Designing a minibinder against the co-chaperonin GroES: a residue-by-residue walk-through

The target was the bacterial co-chaperonin GroES, the small protein that caps the GroEL folding chamber. All structures and binding effects described here were computed from structural models; none was measured in the laboratory.

Target sequence, GroES: MNLQPLNGHVLLRPVEAEEKTAGGLYVPDSARELPAEGYVEAKPSGASDDIAIGDRVLYKKFSGEEIQLDGKKLRLVLEGDLLAKYVETDEIPD

The site combined a strand, Leu83 to Tyr86, with the loop after it, Val87 to Asp94, and a second loop region from about Glu18 to Pro35. It was mixed in character: greasy at Leu58, Leu83, Ile92 and Pro93, positive at Arg32, and negative at Glu37, Asp50, Glu91 and Asp94.

The binder was a minibinder of 82 residues, which met the target with its strands and its second helix.

Starting binder sequence: SEYETLLRGPYVMDVTKIINGEEKLYRMIMRFDPKTGKARAIYEFPDGRRETLEMRAKSREELEEFMEIGMMVFMRSIAEDQ

The predicted pose of the binder on its target:
């Protein structure tokens, strides 16, 4: 069963690492919530070339809608609410 | 104009953490390429592992947001390291 996102939405599989993230070392009372992470499961045709299936992305925490599909917890998030992605590179910093 | 001068050279931050009597060094390098609009945060960990976070920044506000997000991710990574 495949869900095809529409209207600029990207389907994400959220990263399940809350225990390590919530280890008490970051300050929850800071003015800013830590961003959530997820893997891109699906994107609409015509979506930005900057995002590919399988990319690990950061998105605004609580953005979009949580859904369950075939026992999996997924999240439907507007492309504009994606903040950044991890990239594979061996770039040497200046 | 202000957009192009923000993060004009790389921003480098080193953090040292003592774990089991050993000094552990973490480095974050932030860069922005105005030609491509890509902002990157490169994390170097004590074990030699590197991770790179990237965003295309279209405005000063987006670049400033990326710099804040990059710092938060860095600090989270350090805190999770045991």
């Amino acid at each position: 069963m495949n869900l095809q996102p529409l209207n600029g939405h990207v389907l994400l599989r959220p990263v399940e690492a809350e225990e390590k993230t919530a280890g008490g070392l970051y300050v929850p009372d800071s003015a800013r919530e830590l961003p959530a992470e997820g893997y891109v499961e699906a994107k609409p045709s015509g979506a930005s070339d900057d995002i590919a299936i399988g990319d690990r992305v950061l998105y605004k925490k609580f953005s979009g809608e949580e859904i369950q599909l075939d026992g999996k917890k997924l999240r439907l998030v507007l492309e504009g609410d994606l903040l950044a992605k991890y990239v594979e590179t061996d770039e040497i910093p200046d | 104009s202000e957009y192009e001068t923000l993060l004009r050279g790389p921003y480098v931050m080193d953090v040292t953490k003592i774990i089991n009597g050993e000094e552990k060094l973490y480095r974050m390098i932030m860069r922005f390429d105005p030609k491509t609009g890509k902002a990157r945060a490169i994390y170097e960990f004590p074990d030699g592992r590197r991770e790179t976070l990237e965003m295309r920044a279209k405005s000063r506000e987006e670049l400033e947001e990326f710099m804040e997000i990059g710092m938060m991710v860095f600090m989270r990574s350090i805190a999770e390291d045991q």

In this first template, binder strand 4 paired backbone to backbone with the target's Lys85 and Val87. Strands 2 and 3 reached the target's Glu91 and Pro93, and helix 2 lay near Arg32, Pro35 and Leu83. Each candidate below carried several mutations at once and was compared with the template of the moment.

The first candidate combined Met55 to Phe, Val73 to Ala and Ala79 to Thr. Met55, on strand 4, packed against the target's Leu83 and Ala84; Val73, on helix 2, lightly touched Pro35, Leu58 and Tyr86; Ala79 had no steady contact. Predicted affinity fell, and the template stayed. Phe55 held Leu83 but not Ala84, Ala73 touched nothing steadily, and Thr79 only grazed Leu25. The smaller Ala73 probably offered too little nonpolar surface, though the mutations cannot be separated.

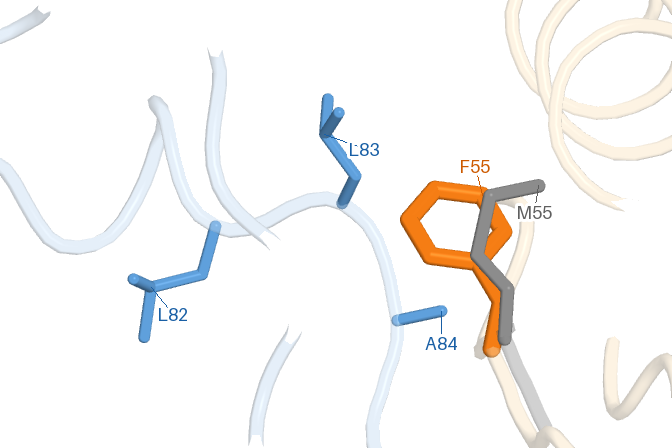
Met55 to Phe on the binder, with the old side chain in gray, the new one in orange, and the target's Leu82, Leu83 and Ala84 in blue. These views use one predicted model apiece and draw its polar contacts as dashes; some don't hold up in repeat predictions, and the text doesn't count them.

Next came Ile29 to Met, Ile69 to Glu and Glu80 to Tyr. Ile29, on strand 2, packed on the target's Pro93; Ile69, on helix 2, packed on Leu83; Glu80, near the helix end, brushed Lys20 and Leu25. Predicted affinity was essentially unchanged, so the template stayed. Met29 added Glu91 to its Pro93 contact, Glu69 reached Pro35 as well as Leu83, and Tyr80 packed on Tyr26 and Pro28. Binder Leu53, however, lost Leu58, which may have offset these gains.

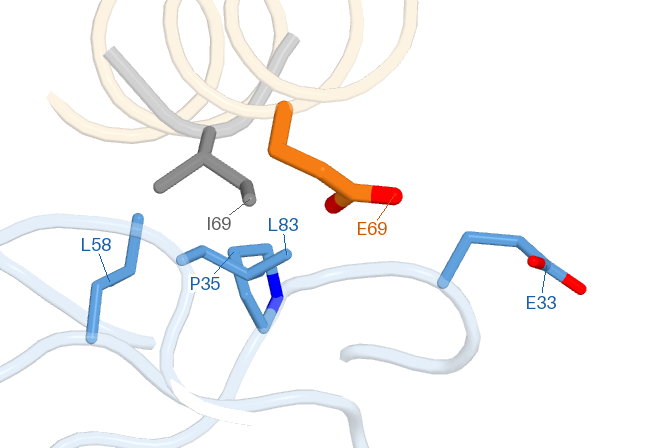
Ile69 to Glu on the binder, beside the target's Glu33, Pro35, Leu58 and Leu83.

Another candidate joined Glu54 to Asp, Glu68 to Leu and Glu80 to Arg. Glu54, on strand 4, paired through its backbone with the target's Lys85 and packed on Val87; Glu68, on helix 2, formed a salt bridge with Arg32; Glu80 brushed Lys20 and Leu25. The set was computed to be unfavorable and was dropped. Asp54 preserved its predecessor's contacts and Arg80 gained a salt bridge with Glu18, but Leu68 had no steady contact. An uncharged side chain cannot pair with Arg32, a likely part of the loss.

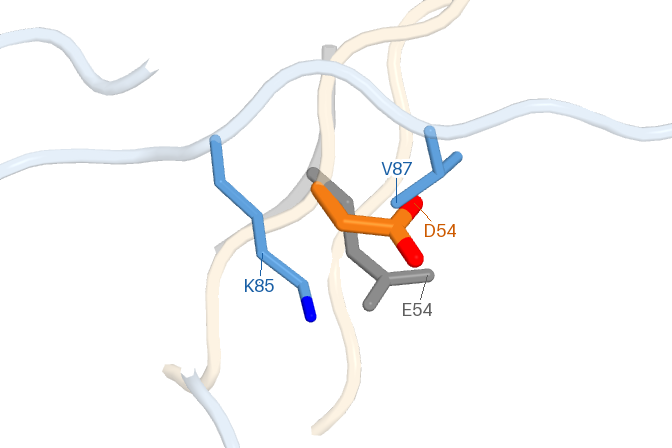
Glu54 to Asp on the binder, beside the target's Lys85 and Val87.

Glu54 to Asp then appeared with Met72 to Trp, Arg76 to Tyr and Glu80 to Asp. On helix 2, Met72 packed on the target's Arg32 and Leu34, while Arg76 bridged to Glu37 and hydrogen-bonded to the backbone of Pro35. Predicted affinity fell sharply, leaving the template in place. The model could not settle on a reliable arrangement of the complex, so no new contacts can be read. One plausible contributor is that Tyr76 lacked the positive charge that had paired with Glu37.

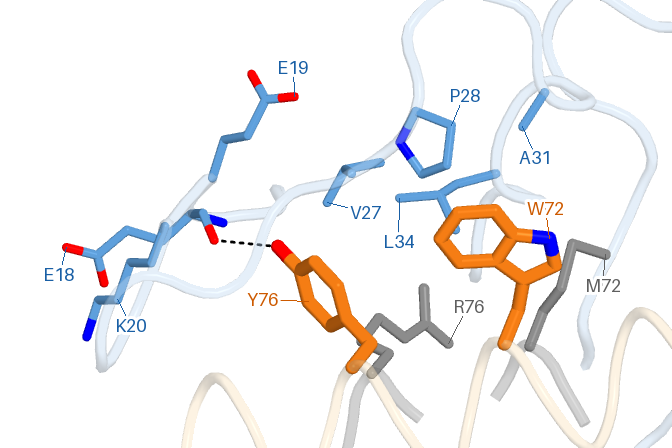
Met72 to Trp and Arg76 to Tyr on the binder, beside the target's Glu18, Glu19, Lys20, Val27, Pro28, Ala31 and Leu34.

Attention moved to the strands with Arg31 to Lys, Arg40 to Asp and Glu44 to Ile. Arg31, on strand 2, and Arg40, on strand 3, both bridged to the target's Glu91; Glu44, also on strand 3, had no steady contact. The candidate was predicted to bind about as tightly as the template, which was retained. Lys31 and Asp40 made no steady contact, but Ile44 packed on Ile92, and binder residues Arg50 and Thr52 both gained contact with Thr89. The new nonpolar contact at Ile92 may have helped balance the lost charge pairs.

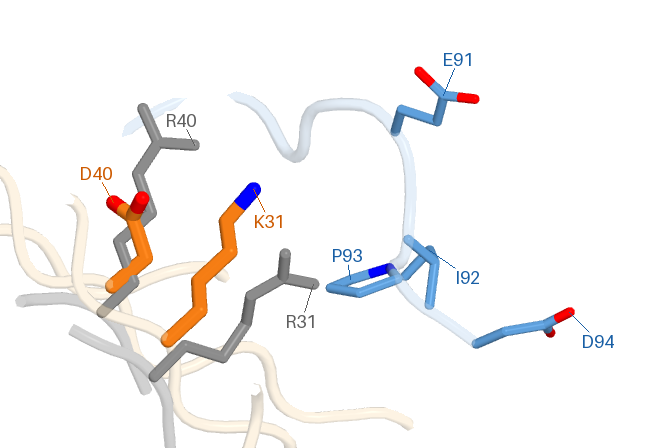
Arg31 to Lys and Arg40 to Asp on the binder, beside the target's Glu91, Ile92, Pro93 and Asp94.

The same two arginines changed again in Arg31 to Gln and Arg40 to Val, together with Glu80 to Lys. The starting contacts were as before: salt bridges to the target's Glu91 from both arginines, and a light touch on Lys20 and Leu25 from Glu80. Again the computed effect was negligible, and the template was not replaced. Gln31 packed on Pro93, while Val40 and Lys80 found no steady partner. Arg50 and Thr52 again gained Thr89, possibly compensating for the lost charge pairs.

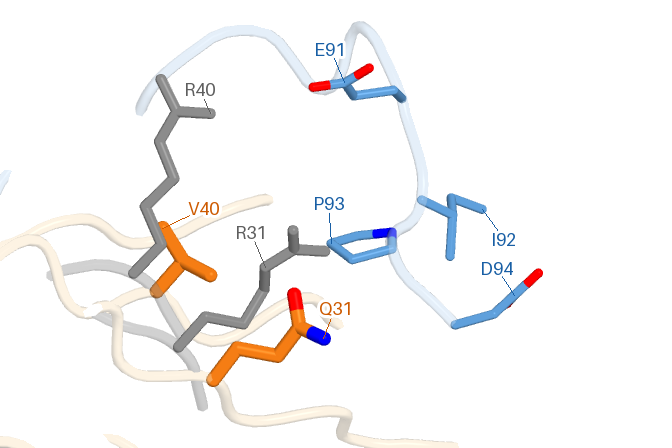
Arg31 to Gln and Arg40 to Val on the binder, beside the target's Glu91, Ile92, Pro93 and Asp94.

On helix 2, the next candidate held Glu65 to Trp, Glu68 to Trp and Met72 to Ile. Glu65 barely met the target's Leu83, Glu68 bridged to Arg32, and Met72 packed on Arg32 and Leu34. This combination was predicted to diminish binding and went no further. Trp65 packed on Leu83 and Trp68 on Pro28 and Arg32, but Ile72 reached only Leu34, and binder Phe66 lost Ala84. The large aromatic surfaces apparently did not make up for the missing negative charge facing Arg32.

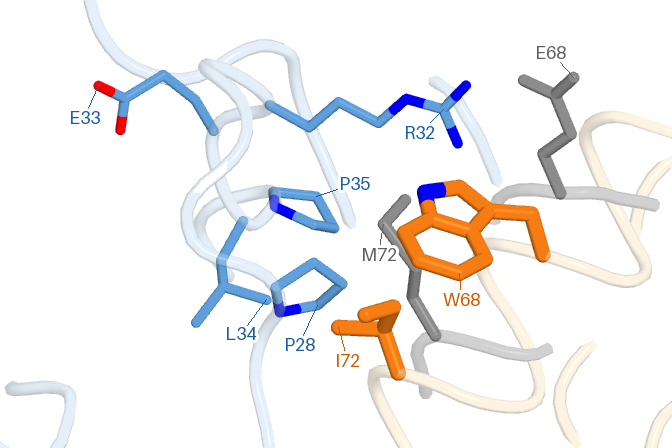
Met72 to Ile and Glu68 to Trp on the binder, beside the target's Pro28, Arg32, Glu33, Leu34 and Pro35.

Leu53 to Lys was tested with Glu54 to Ser, Glu68 to Asp and Ile69 to Leu. Leu53, on strand 4, packed among the target's Leu58, Ala84, Lys85 and Tyr86; its neighbor Glu54 paired with Lys85 and packed on Val87. Glu68 bridged to Arg32, and Ile69 packed on Leu83. The candidate was computed to be strongly unfavorable, and the template stood. No dependable placement emerged, so there are no contacts to compare. A charged lysine in a largely greasy spot, close to the target's own Lys85, is a likely problem.

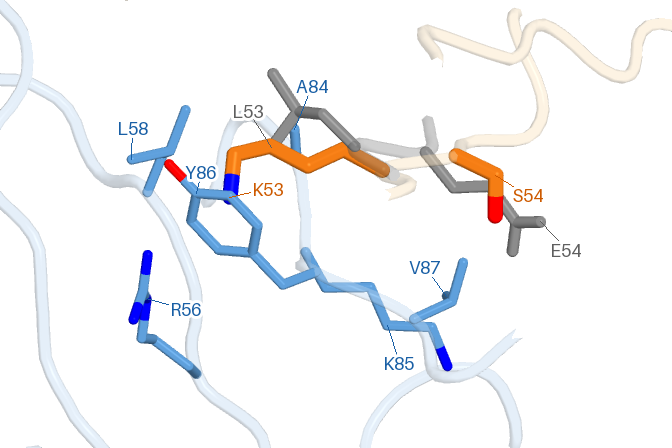
Leu53 to Lys and Glu54 to Ser, with the variant laid onto the earlier design's pose, beside the target's Arg56, Leu58, Ala84, Lys85, Tyr86 and Val87.

A further candidate carried Pro10 to Lys, Glu54 to Gln and Glu65 to Asp. Pro10, in a loop, had no steady contact; Glu54 paired with the target's Lys85 and packed on Val87; Glu65 only grazed Leu83. Predicted affinity rose, and all three mutations entered the template. Lys10 bridged to Asp94 and Asp65 to Arg32, while Gln54 preserved the strand contacts. Binder Glu68 also gained a hydrogen bond to Ser30. The two new pairs of opposite charges may explain the gain, although their shares are unknown.

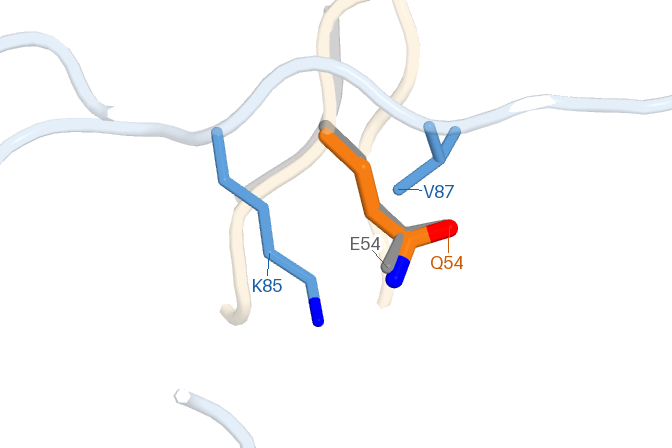
Glu54 to Gln on the binder, beside the target's Lys85 and Val87.

From this template, Lys10 went to Arg, Glu51 to Leu and Asp65 to Lys. Lys10 bridged to the target's Asp94, Glu51 on strand 4 packed on Tyr86, and Asp65 bridged to Arg32. The result was predicted to bind more weakly, so these changes were discarded. Arg10 packed on Pro93 and Asp94 and hydrogen-bonded to the backbone of Asp94, but Leu51 and Lys65 had no steady contact. Lys65 carried the same charge as Arg32, which probably contributed.

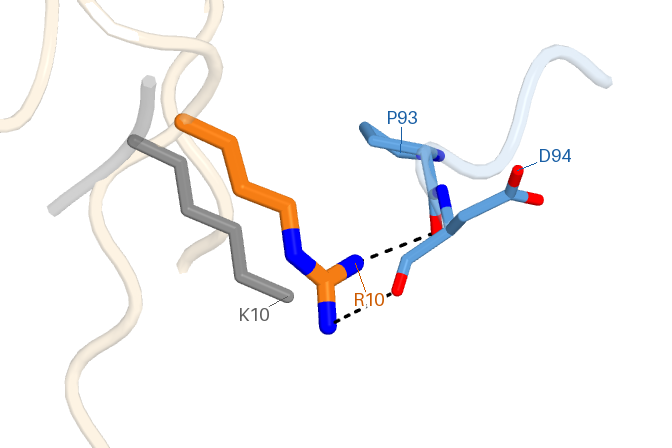
Lys10 to Arg on the binder, beside the target's Pro93 and Asp94.

Arg31 to His, Arg40 to Lys, Leu53 to Lys and Met72 to Lys formed the following candidate. Arg31 bridged to the target's Glu91 and Asp94, and Arg40 to Glu91; Leu53 packed on Leu58 and Tyr86, and Met72 on Pro28, Arg32 and Leu34. A large drop in predicted affinity followed, and the template was unchanged. The modelled complex had no trustworthy pose, so the contacts offer no explanation. Placing lysines at two mainly nonpolar contacts, one beside Arg32, was probably costly.

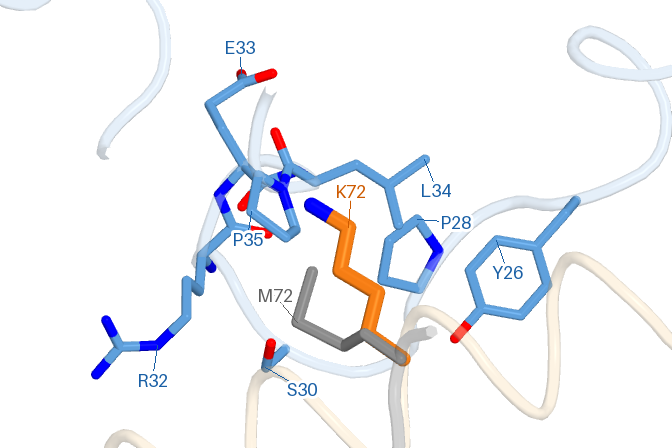
Met72 to Lys, with the variant laid onto the earlier design's pose, beside the target's Tyr26, Pro28, Ser30, Arg32, Glu33, Leu34 and Pro35.

Ile42 to Tyr, Glu44 to Ile and Arg50 to Thr came together on strands 3 and 4. Ile42 packed on the target's Pro93, Glu44 barely met it, and Arg50 hydrogen-bonded to the backbone of Glu91. The trio was predicted to boost binding and became part of the template. Tyr42 stayed against Pro93, while Ile44 and Thr50 both packed on Ile92. More nonpolar contact around Ile92 is a reasonable explanation, without singling out one mutation.

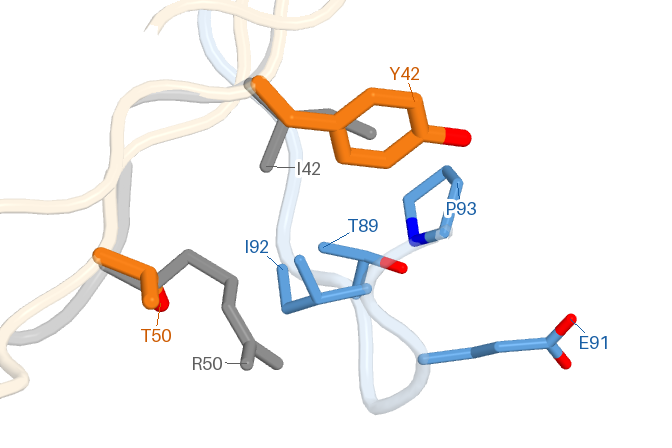
Ile42 to Tyr and Arg50 to Thr on the binder, beside the target's Thr89, Glu91, Ile92 and Pro93.

Tyr42 was then changed to Gly, alongside Met72 to Ile and Arg76 to Leu. Tyr42 packed on the target's Pro93, Met72 on Arg32 and Leu34, and Arg76 on Leu34, with a salt bridge to Glu37 and a hydrogen bond to the backbone of Pro35. Predicted affinity declined, and the template held. Gly42 touched nothing steadily, Ile72 moved to Ala31, and Leu76 to Thr21. Binder residues Asp65 and Glu68 also lost Arg32. Glycine has no side chain to cover Pro93, and leucine no charge for Glu37; either could have hurt.

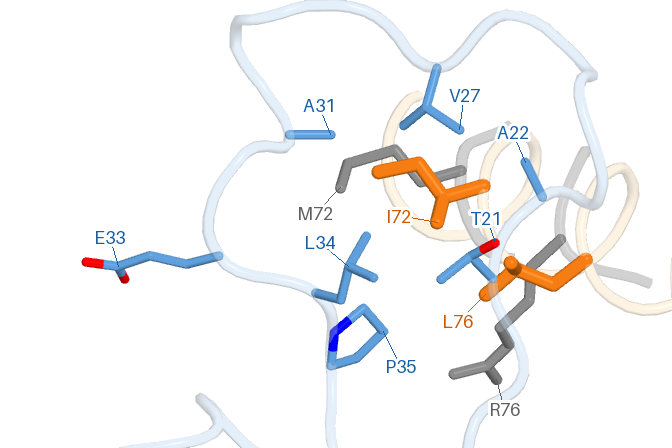
Met72 to Ile and Arg76 to Leu on the binder, beside the target's Thr21, Ala22, Val27, Ala31, Glu33, Leu34 and Pro35.

Arg31 to Lys returned with Lys38 to Ile, Ile69 to Asp and Glu80 to Asn. Arg31 packed on the target's Pro93, Lys38 on strand 3 had no steady contact, Ile69 packed on Arg32 and Leu83, and Glu80 lightly touched Thr21. This candidate was predicted to bind more tightly, and its four mutations were carried forward. Lys31 still packed on Pro93 and Ile38 still touched nothing. Asp69 bridged to Arg32 and packed on Pro35, and Asn80 hydrogen-bonded to the backbone of Glu18. The opposite charge facing Arg32 was a likely help.

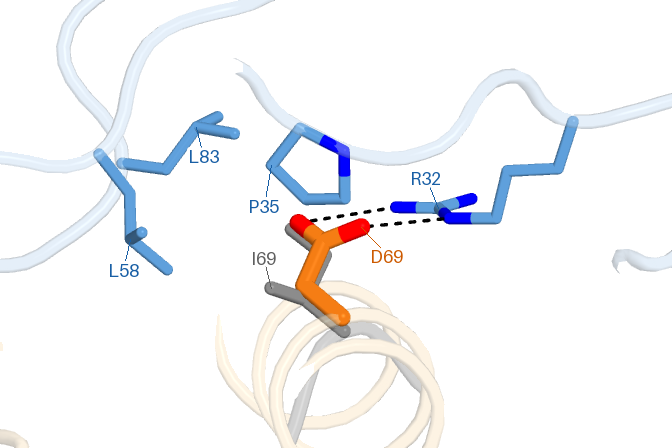
Ile69 to Asp on the binder, beside the target's Arg32, Pro35, Leu58 and Leu83.

With the updated template, the mutations were Ile29 to Met, Arg76 to Leu and Ala79 to Trp. Ile29 packed on the target's Pro93, Arg76 bonded to Glu37 and the backbone of Pro35, and Ala79 barely met Lys20. Predicted affinity hardly moved, so the template remained. Met29 stayed on Pro93, Leu76 only brushed Leu25, and Trp79 packed on Gly23. Binder Glu51 also bridged to the target's Arg56. These new contacts may have offset the loss of Arg76's polar ones.

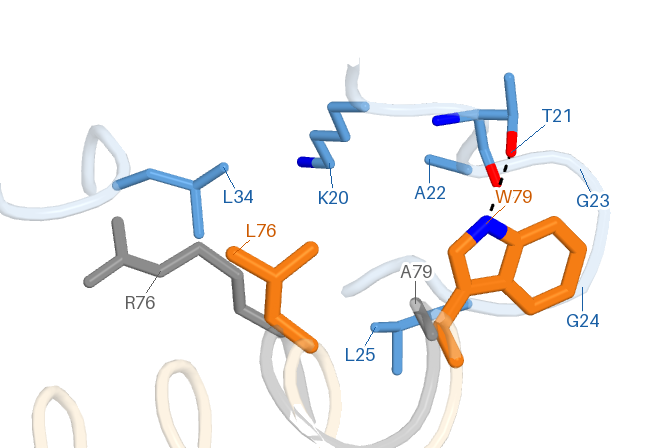
Arg76 to Leu and Ala79 to Trp on the binder, beside the target's Lys20, Thr21, Ala22, Gly23, Gly24, Leu25 and Leu34.

Helix 2 alone changed in Asp65 to Trp, Asp69 to His, Arg76 to Phe and Ala79 to Asp. Asp65 and Asp69 both bridged to the target's Arg32, Arg76 bonded to Glu37 and the backbone of Pro35, and Ala79 grazed Lys20. The candidate was computed to be far less favorable than the template, which was kept. The binder's pose shifted. Trp65 packed on Leu83, His69 on Pro35, and Phe76 on Pro28, Ala31 and Leu34, while Asp79 had no steady contact. Losing both acidic partners of Arg32 probably mattered.

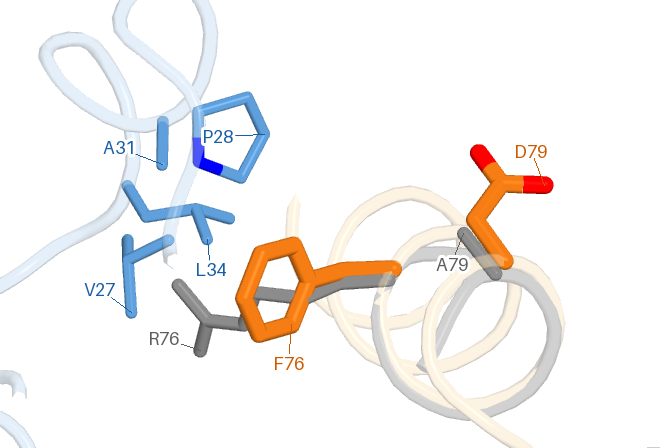
Arg76 to Phe and Ala79 to Asp, with the old binder laid onto the new pose, beside the target's Val27, Pro28, Ala31 and Leu34.

Lys10 to Ile, Tyr42 to Leu and Asp69 to Asn followed. Lys10 lightly touched the target's Asp94, Tyr42 packed on Thr89, Ile92 and Pro93, and Asp69 bridged to Arg32 and packed on Pro35. The mutations were predicted to weaken binding and were not adopted. Ile10 had no steady contact, Leu42 moved to Asp90 and Ile92, and Asn69 held only Pro35. Binder residues Ile44 and Thr50 both lost Ile92. Asparagine, being neutral, could not replace the salt bridge, one probable cause among several.

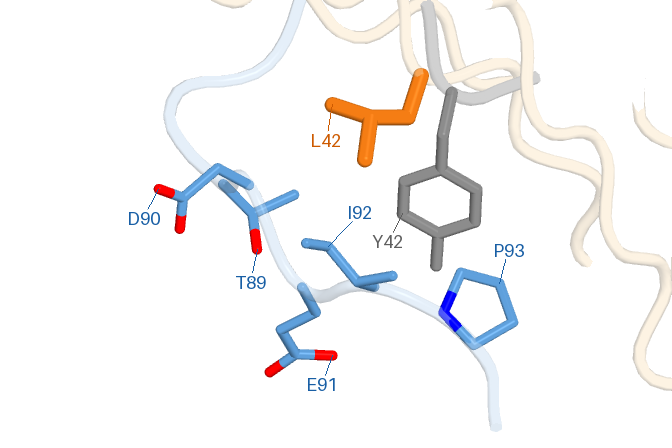
Tyr42 to Leu on the binder, beside the target's Thr89, Asp90, Glu91, Ile92 and Pro93.

Arg40 to Leu, Asp69 to Ile and Asn80 to Leu made up another candidate. Arg40 barely met the target's Val87 and Thr89, Asp69 bridged to Arg32 and packed on Pro35, and Asn80 hydrogen-bonded to the backbone of Glu18. Predicted affinity fell, and the template was left as it was. Leu40 grazed Val87, Ile69 returned to Leu83, and Leu80 only brushed Glu18 and Thr21. The nonpolar replacements gave up a salt bridge and a hydrogen bond, which likely weakened the interface.

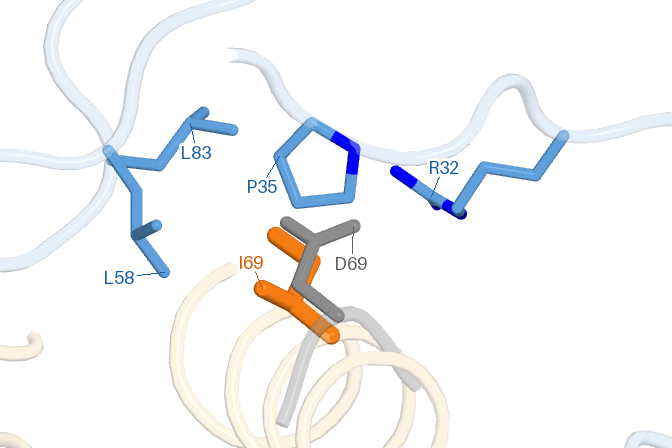
Asp69 to Ile on the binder, beside the target's Arg32, Pro35, Leu58 and Leu83.

The best design overall was therefore the template established when Arg31 to Lys, Lys38 to Ile, Ile69 to Asp and Glu80 to Asn were added. It also carried Pro10 to Lys, Ile42 to Tyr, Glu44 to Ile, Arg50 to Thr, Glu54 to Gln and Glu65 to Asp. Its predicted affinity was far above that of the starting binder, and its modelled interface was confident.

Final binder sequence: SEYETLLRGKYVMDVTKIINGEEKLYRMIMKFDPKTGIARAYYIFPDGRTETLQMRAKSREELEDFMEDGMMVFMRSIANDQ

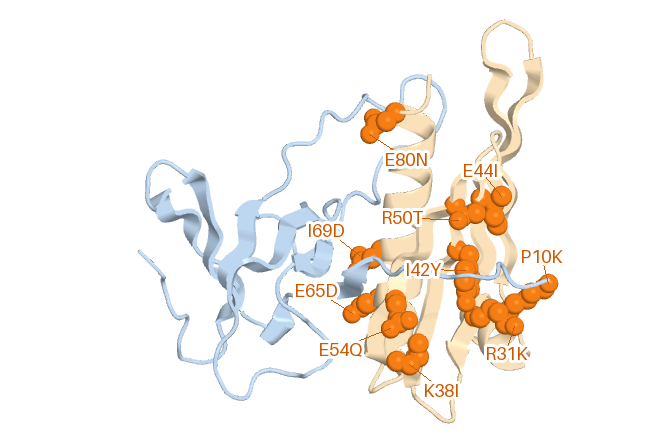
The whole final complex, with the target in pale blue, the binder in pale orange, and the side chains that differ from the start as orange spheres.

What this target wants, according to the predictions, is a binder that matches each patch in kind. Around the target's Arg32, they favor acidic side chains at binder positions 65, 68 and 69. Asp65 and Asp69 arrived in improved sets, and replacing either was never an improvement. Glu68 was lost only in weaker sets, although even the swap to Asp appeared in one of them, so charge alone may not suffice there.

Near the target's Thr89, Ile92 and Pro93, the predictions favor Tyr42, Ile44 and Thr50, with a side chain at position 29 or 31 covering Pro93. Gly42 and Leu42 both appeared in weaker sets. Position 31 tolerated Lys and Gln in some sets, so a salt bridge to Glu91 did not seem essential.

Along the target's strand, Leu53 should probably stay nonpolar: both sets with Lys53 lost a dependable pose. Gln54 fits the strand pairing, but Asp54 made the same contacts in a weaker set, so contacts alone do not explain the preference. On helix 2, Met72 is best left alone, since Trp, Ile and Lys there all came in weaker sets. Arg76 suits Glu37 and the backbone of Pro35, although Leu76 was tolerated once. At the helix end, Asn80 is favored for its bond to the backbone of Glu18.

The main things to avoid are lysine in the greasy contacts, positive or neutral replacements facing Arg32, and large aromatic residues on helix 2 that displace its charged partners. Because mutations were always tested in groups, these remain predicted preferences, not isolated effects.